# Changing a nanobody against a bacterial acylphosphatase

The target is a bacterial acylphosphatase: MMKKISIQVFGRVQGVGFRYFVQEQAVRLGINGEVRNESDGTVLIHAQASADAMVKFISLVEKGPSFSRVSHLVKQDLQNDIEYTDFQITF

The starting nanobody (VHH), numbered sequentially along its chain, is: QVQLQESGGGLVEAGGSLRLSCLGSGLVSLLQAMGWFRQAPGKEREFVASINLSTGKTNYADSVKGRFTISRDNAKNTVYLQMSSLKPEDTAVYYCAGAHIYENDVWGQGTQVTVSS

Folding the sequences together gives this model.
Amino acid sequence: MMKKISIQVFGRVQGVGFRYFVQEQAVRLGINGEVRNESDGTVLIHAQASADAMVKFISLVEKGPSFSRVSHLVKQDLQNDIEYTDFQITF
Amino acid sequence: QVQLQESGGGLVEAGGSLRLSCLGSGLVSLLQAMGWFRQAPGKEREFVASINLSTGKTNYADSVKGRFTISRDNAKNTVYLQMSSLKPEDTAVYYCAGAHIYENDVWGQGTQVTVSS
Repeated sequence: MMKKISIQVFGRVQGVGFRYFVQEQAVRLGINGEVRNESDGTVLIHAQASADAMVKFISLVEKGPSFSRVSHLVKQDLQNDIEYTDFQITF
Repeated sequence: QVQLQESGGGLVEAGGSLRLSCLGSGLVSLLQAMGWFRQAPGKEREFVASINLSTGKTNYADSVKGRFTISRDNAKNTVYLQMSSLKPEDTAVYYCAGAHIYENDVWGQGTQVTVSS
């Protein structure tokens, strides 16, 4: 059963390779979606995956790359008409 | 290093059309997407449109859907924003942006679009 969620990542998360890290982990876990920087300094992730893959993905996002500092995540169910077929850095 | 340069801004009457261009130079293969943002005086910069450089998938802000079209010249490192049915509220500095795979986003210097009523 596929879940689709929005994950807003707070902390020192822009300019530290965060979006690349997220894309790399998503590809390794077979997760589709997108990641972007937001004007408020957060990173926004839209992720589509099985429940099991999603749990693993969230854990990796919370850790982040070496130069980041994730303070917390805000997660929400995502209701959009987009079917994600890859994982891309976007706007 | 990647550099972006906008062109095509100007003064246009309400209801008119204008085409903006964004030329990428340098290591443009390091961009996954290009897009347009705009900023009116006293407001925050807002998203307008984007195009994924590998898939060609486009995305638009609700305020411009049906009026603006983003496109890419496959032979050039150039992205266009075709603006139609322009309104005074479209008046802003328009910035080209590139989503860099490794670093922060890349930004151009901006081009002024002024829509007179």

Nothing here is measured in a lab: every structure is computed, and each effect is judged from the predicted interface.

## Step 1: D105H

D105H likely makes the nanobody a looser binder than the parent sequence, according to the prediction. In the parent, D105 in CDR3 forms a salt bridge with target R19 and rests against target F91. With histidine there, the model cannot place the nanobody reliably, so we have no new contacts to read. Losing the negative charge and adding a bulky ring are both plausible causes. We keep D105.

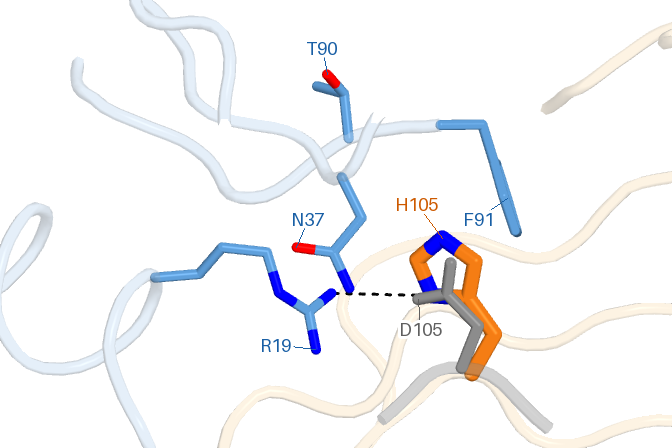
D105H with target R19, N37, T90 and F91, showing the old side chain in gray, the new one in orange and the target residues in blue. Here and below, any dashes link polar atoms that lie close in one sampled model; a bond that most other predictions lack is treated as absent in the text.

## Step 2: D105N

Per the model, D105N probably leaves recognition of the target intact. Asparagine has nearly the shape of aspartate, so it still lies against target F91, and it replaces the salt bridge to target R19 with a hydrogen bond. Binder Y102 also gains a backbone hydrogen bond with target G17. The charge at 105 therefore looks dispensable, which suggests that histidine's trouble is more one of fit. With nothing gained overall, the parent sequence stands.

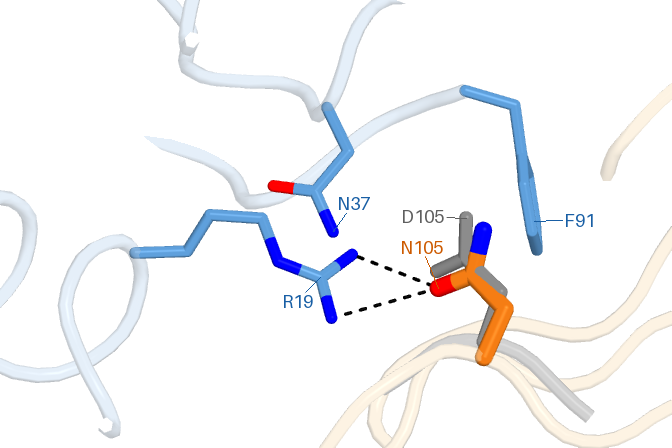
D105N beside target R19, N37 and F91.

## Step 3: S50F

Basically, S50F pushes predicted binding sharply downward. S50 in CDR2 helps surround target F91, the last residue of that chain, together with binder A33, F37, F47, A97, A99 and D105. The variant gives no dependable pose, but I suspect the new ring competes for the space that the target's own phenylalanine needs. Serine stays.

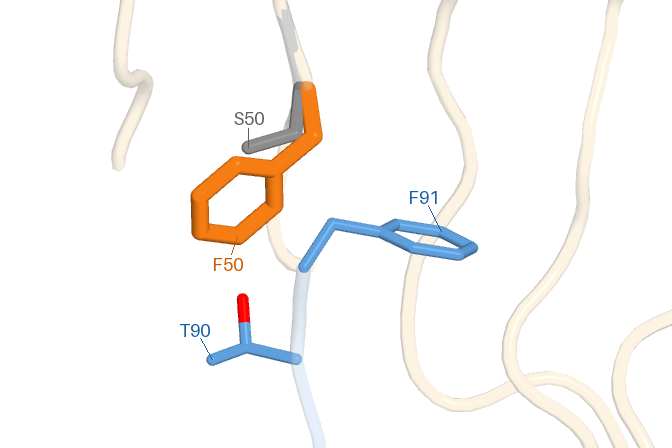
S50F laid onto the parent's pose, with target T90 and F91.

## Step 4: G98W/H100Y/D105E

The G98W/H100Y/D105E change hurts predicted binding. All three positions are in CDR3: G98 only grazes target F91, H100 only grazes target R19, and D105 engages both. The model finds no convincing arrangement for the variant. Tryptophan adds great bulk where there was no side chain, and glutamate moves the charge outward, but we cannot separate these effects from that of the tyrosine. None is carried forward.

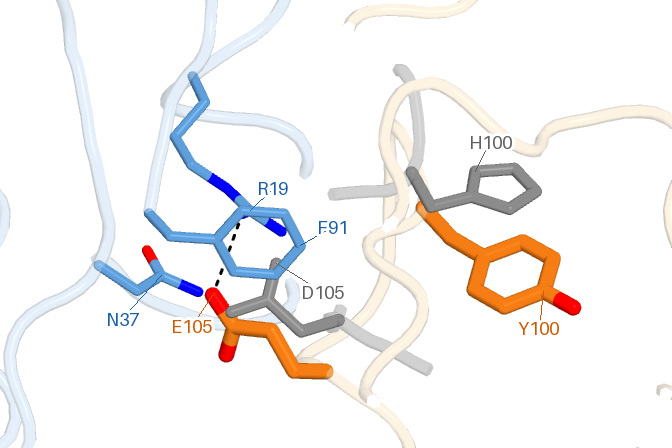
D105E and H100Y with target R19, N37 and F91.

## Step 5: A97V

For A97V, the model expects binding to rise. Position 97, at the base of CDR3, touches target F91 as either alanine or valine. Valine's two extra methyl groups probably fill spare room beside the ring and bury more nonpolar surface. The backbone hydrogen bond between binder Y102 and target G17 appears too, though it accompanies D105N without a net benefit. A97V joins the parent sequence.

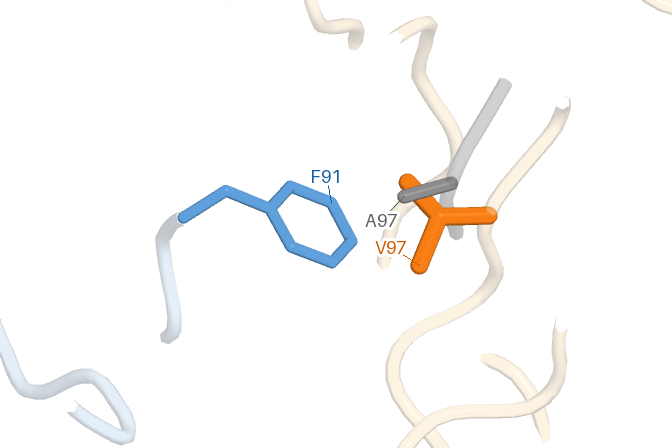
A97V next to target F91.

## Step 6: A99F

A99F likely makes the nanobody a far looser binder than the parent sequence, as modelled. The methyl group of A99 in CDR3 sits directly against target F91, and with phenylalanine in its place no trustworthy complex emerges. Crowding is the natural inference. The pocket accepts a small addition at 97 but apparently has no room for a whole ring at 99, so alanine stays.

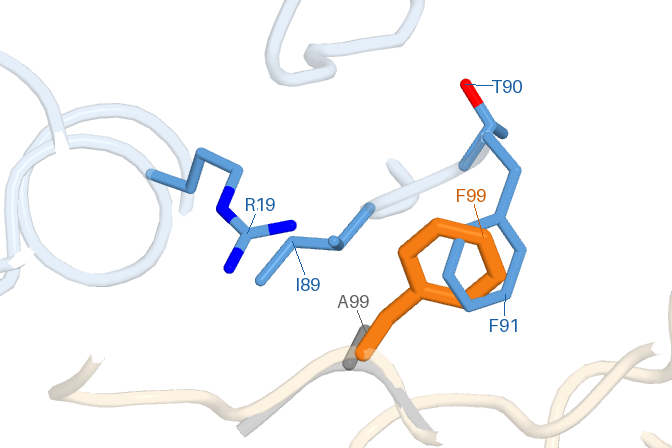
A99F superimposed on the parent's pose, with target R19, I89, T90 and F91.

## Step 7: S50T

Per the model, S50T probably impairs recognition of the target. Threonine touches target F91 just as serine does. Elsewhere, binder D105 picks up contact with that ring, while binder N52 stops resting against target Q88. A branch so close to the backbone may disturb how CDR2 sits, although these small shifts do not clearly explain the loss. We stay with S50.

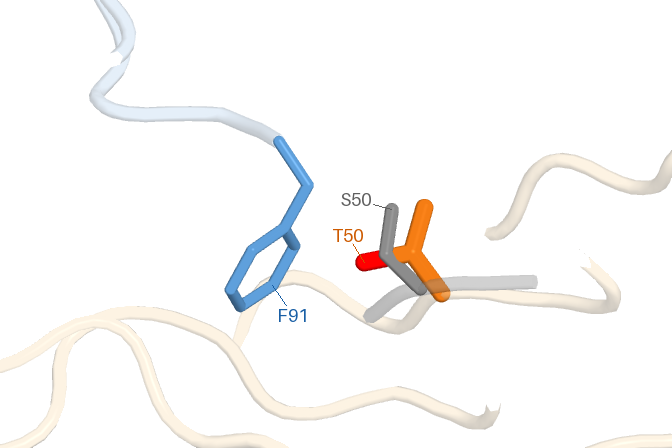
S50T next to target F91.

## Step 8: S50L

In short, S50L pushes computed binding downward. Leucine keeps the contact with target F91 and also reaches target T90. Binder K57 now lies against target D86 and Q88, and binder Y102 makes a backbone hydrogen bond with target V16. These added contacts do not account for a worse result. Since threonine, leucine and phenylalanine are all larger than serine and all fare worse, my reading is that position 50 needs to be small. The parent sequence is unchanged.

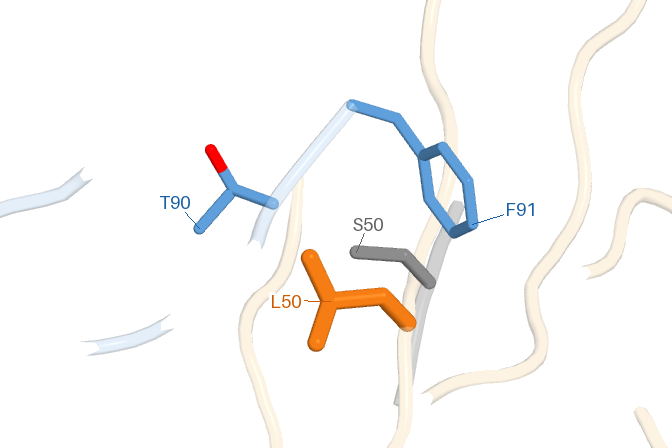
S50L with target T90 and F91.

## Step 9: G98T/N104E/D105R

The G98T/N104E/D105R change badly hurts predicted binding. In the parent's CDR3, G98 brushes target F91, N104 hydrogen-bonds to the backbone of target G15, and D105 pairs with target R19. The variant cannot be placed with confidence. Arginine at 105 would face another positive charge, and glutamate at 104 lacks asparagine's hydrogen-bond donor. Either could matter, as could the threonine, and all three are dropped.

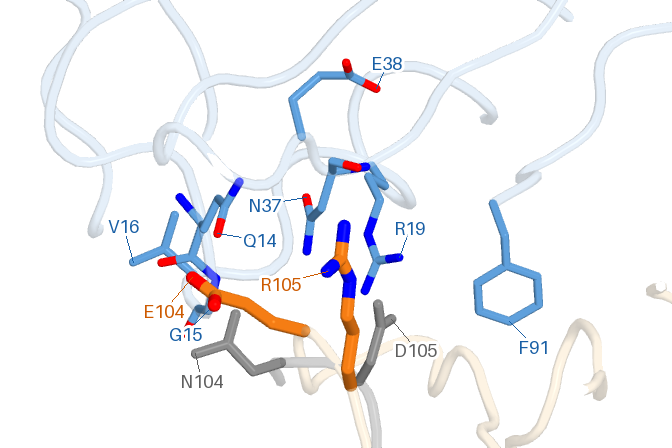
N104E and D105R laid onto the parent's pose, with target residues including G15, R19, N37 and F91.

## Step 10: T55S

For T55S, the model expects binding to hold. T55 in CDR2 hydrogen-bonds to target Q88, whereas serine makes only glancing contact there despite keeping a hydroxyl. That bond seems to contribute little in this background, perhaps because binder N52 also engages Q88. The parent sequence keeps threonine.

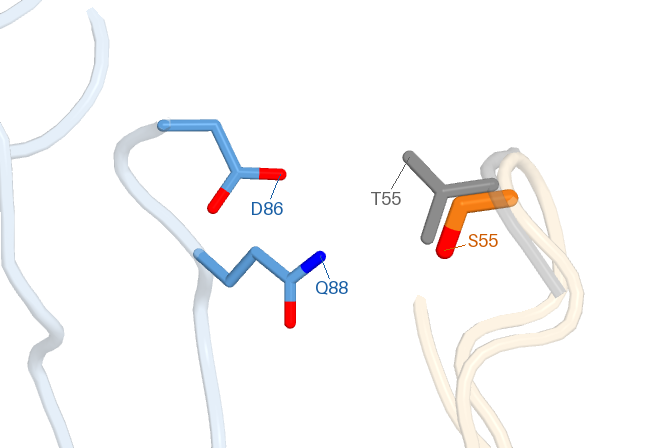
T55S near target D86 and Q88.

## Step 11: I101T

I101T likely makes the nanobody a tighter binder than the parent sequence in the prediction. This CDR3 residue lies against the helix residue Y20 of the target before and after, and binder D105 gains contact with target F91. A smaller, partly polar side chain may suit the tyrosine's surroundings and let the loop settle. The D105 contact alone is a doubtful explanation, since S50T gains it as well. I101T is carried forward with A97V.

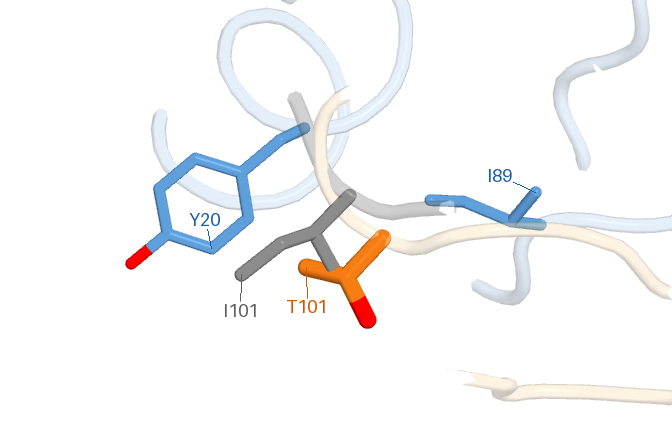
I101T with target Y20 and I89.

## Step 12: E103D

According to the model, E103D probably leaves recognition of the target intact. Residue 103 in CDR3 hydrogen-bonds to target R19 through its own backbone, and that bond survives. Shortening the side chain while keeping its charge apparently alters little that the target sees. We retain E103.

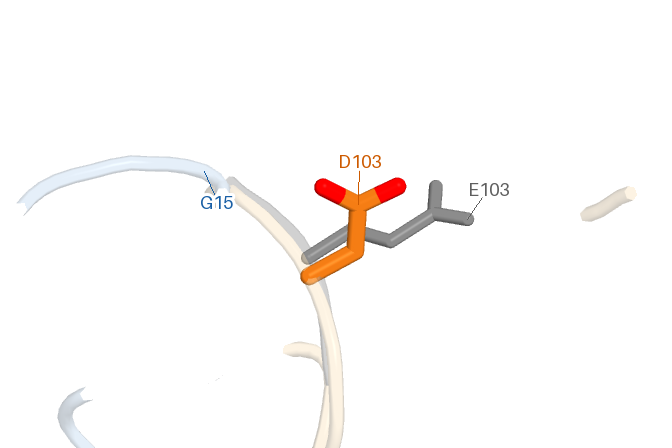
E103D with target G15.

## Step 13: K57Y/T101K/Y102L

Basically, K57Y/T101K/Y102L pushes modelled binding far downward. K57 in CDR2 has no stable partner in the parent, and tyrosine there only skims target T85 and D86. In CDR3, lysine at 101 still touches target Y20. Leucine at 102 gives up the tyrosine's contact with Y20 and shows a backbone hydrogen bond with target G17, while binder D105 loses contact with target F91. A less well seated CDR3 is plausible, but no single change can be blamed, and the parent sequence stands.

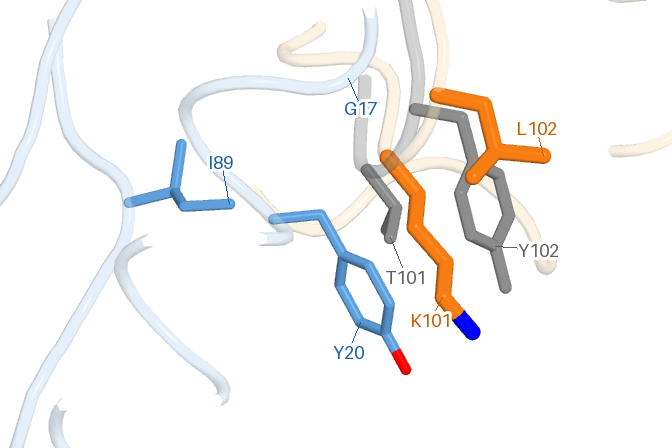
Y102L and T101K with target G17, Y20 and I89.

## Step 14: Y102F

The Y102F change is predicted to be neutral for binding. Phenylalanine at this CDR3 position leans on target Y20 as tyrosine does. The two differ only by a hydroxyl, which therefore appears to add little here. Y102 remains in the parent sequence.

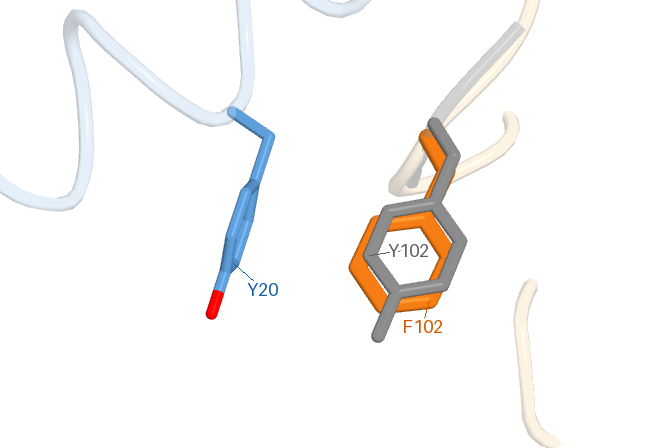
Y102F beside target Y20.

## Step 15: Y102N/E103K/D105V

For Y102N/E103K/D105V, the model expects binding to fall steeply. In the parent's CDR3, Y102 touches target Y20, the E103 backbone bonds to target R19, and D105 engages target R19 and F91. No reliable pose is found for the variant. The set removes a ring and two acids and adds a positive charge near R19, which probably spoils the match to this helix, though each change's share is unknown. We keep none of them.

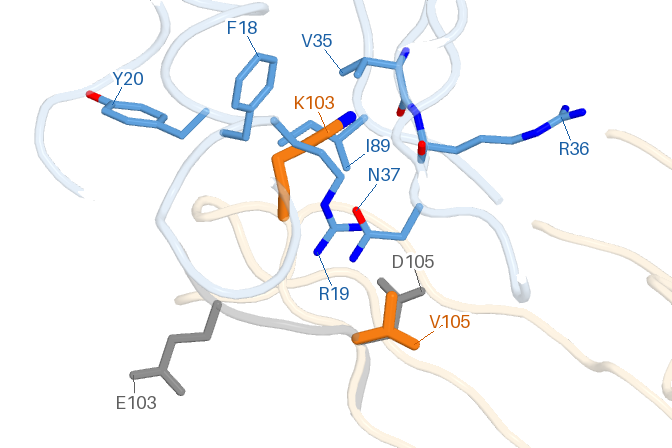
E103K and D105V overlaid on the parent's pose, with target residues including R19, Y20, N37 and I89.

## Step 16: N52G/S54R/K57R

N52G/S54R/K57R likely makes the nanobody a tighter binder than the parent sequence, as computed. Of these three CDR2 residues, only N52 has a steady partner in the parent, lying against target Q88 and hydrogen-bonding to it. Glycine largely gives that up, but the arginines reach further. R54 hydrogen-bonds to the backbone of target F87, while R57 hydrogen-bonds to target T85, forms a salt bridge with target D86 and lies along Q88.

The neighbours adjust as well. Binder T55 gains contact with target D86 and a hydrogen bond to Q88. Binder Q32 meets target Y20 as binder Y102 leaves it, and binder N104 loses its hydrogen bond to target N37. Long, positive hydrogen-bond donors plausibly suit this stretch of acidic and polar target groups, but no variant isolates any of the three changes. They enter the parent sequence together.

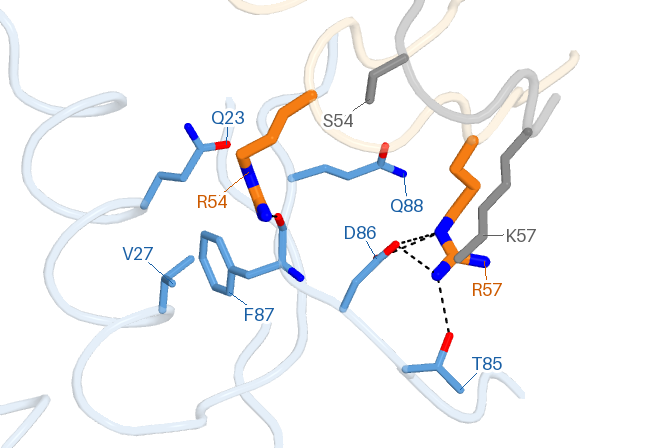
K57R and S54R with target residues including T85, D86, F87 and Q88.

## Step 17: T55D

Per the model, T55D probably impairs recognition of the target severely. Aspartate keeps the hydrogen bond to target Q88 but loses threonine's contact with target D86. Binder R54 lets go of the target F87 backbone, and binder R57 switches its salt bridge from target D86 to target E34. Further off, binder Q32 leaves target Y20 and bonds to the backbone of target I89, which binder A99 now touches too. I infer that an acid beside D86 repels it and unsettles the surrounding network. T55 stays.

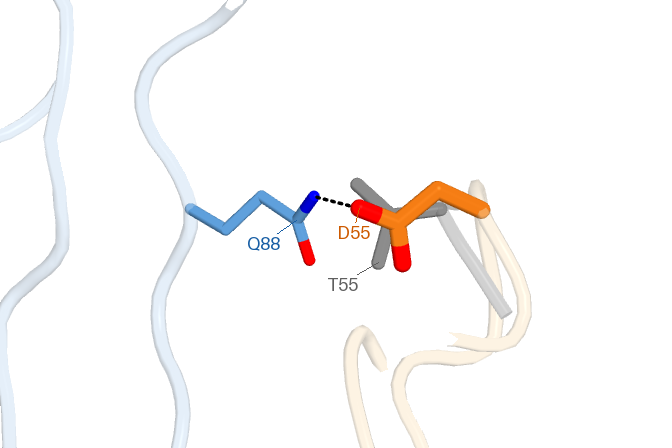
T55D with target Q88, the parent binder laid onto the variant's pose.

## The resulting design

The best design carries N52G/S54R/K57R/A97V/I101T. Its predicted binding is far better than that of the starting nanobody, and its interface is modelled with confidence.

Its sequence is: QVQLQESGGGLVEAGGSLRLSCLGSGLVSLLQAMGWFRQAPGKEREFVASIGLRTGRTNYADSVKGRFTISRDNAKNTVYLQMSSLKPEDTAVYYCVGAHTYENDVWGQGTQVTVSS

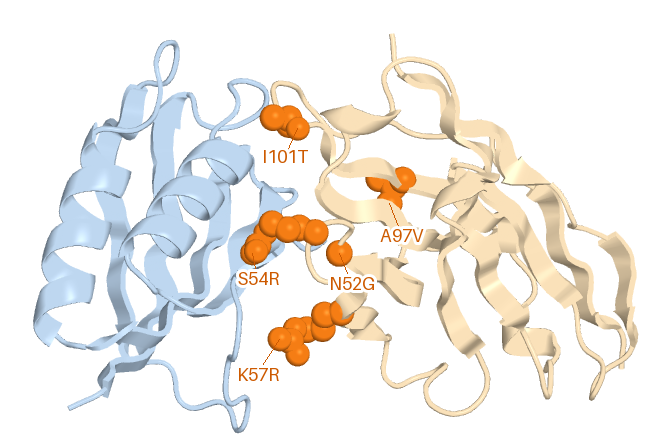
The whole final complex, with the target in pale blue, the binder in pale orange and the side chains that differ from the start as orange spheres.

## What this target wants from a binder

The predictions favor a snug, largely nonpolar pocket for target F91, built from binder A33, framework F37 and F47, S50, V97, A99 and D105. Valine is preferred to alanine at 97, but positions 50 and 99 appear to need small side chains. Avoid phenylalanine at either, and even threonine or leucine at 50.

Around target G15 to Q23, they favor a compact polar partner for target R19 at binder position 105, either aspartate or asparagine. Histidine there fares worse, as does every combination that replaces D105. Threonine is preferred to isoleucine at 101 against target Y20, and binder Q32 touches target Y20 and I89 while bonding to target Q23. Binder N104 and the Y102 backbone hold the target backbone at G15 and G17. Conservative changes at 102 and 103 are tolerated, whereas every set that brings lysine or arginine into CDR3 does much worse.

Along target T85 to Q88, the predictions favor a positively charged CDR2, with arginines at 54 and 57 alongside glycine at 52, supported only as a set. Between the arginines they favor a small neutral residue such as threonine at 55, and strongly disfavor aspartate so close to target D86.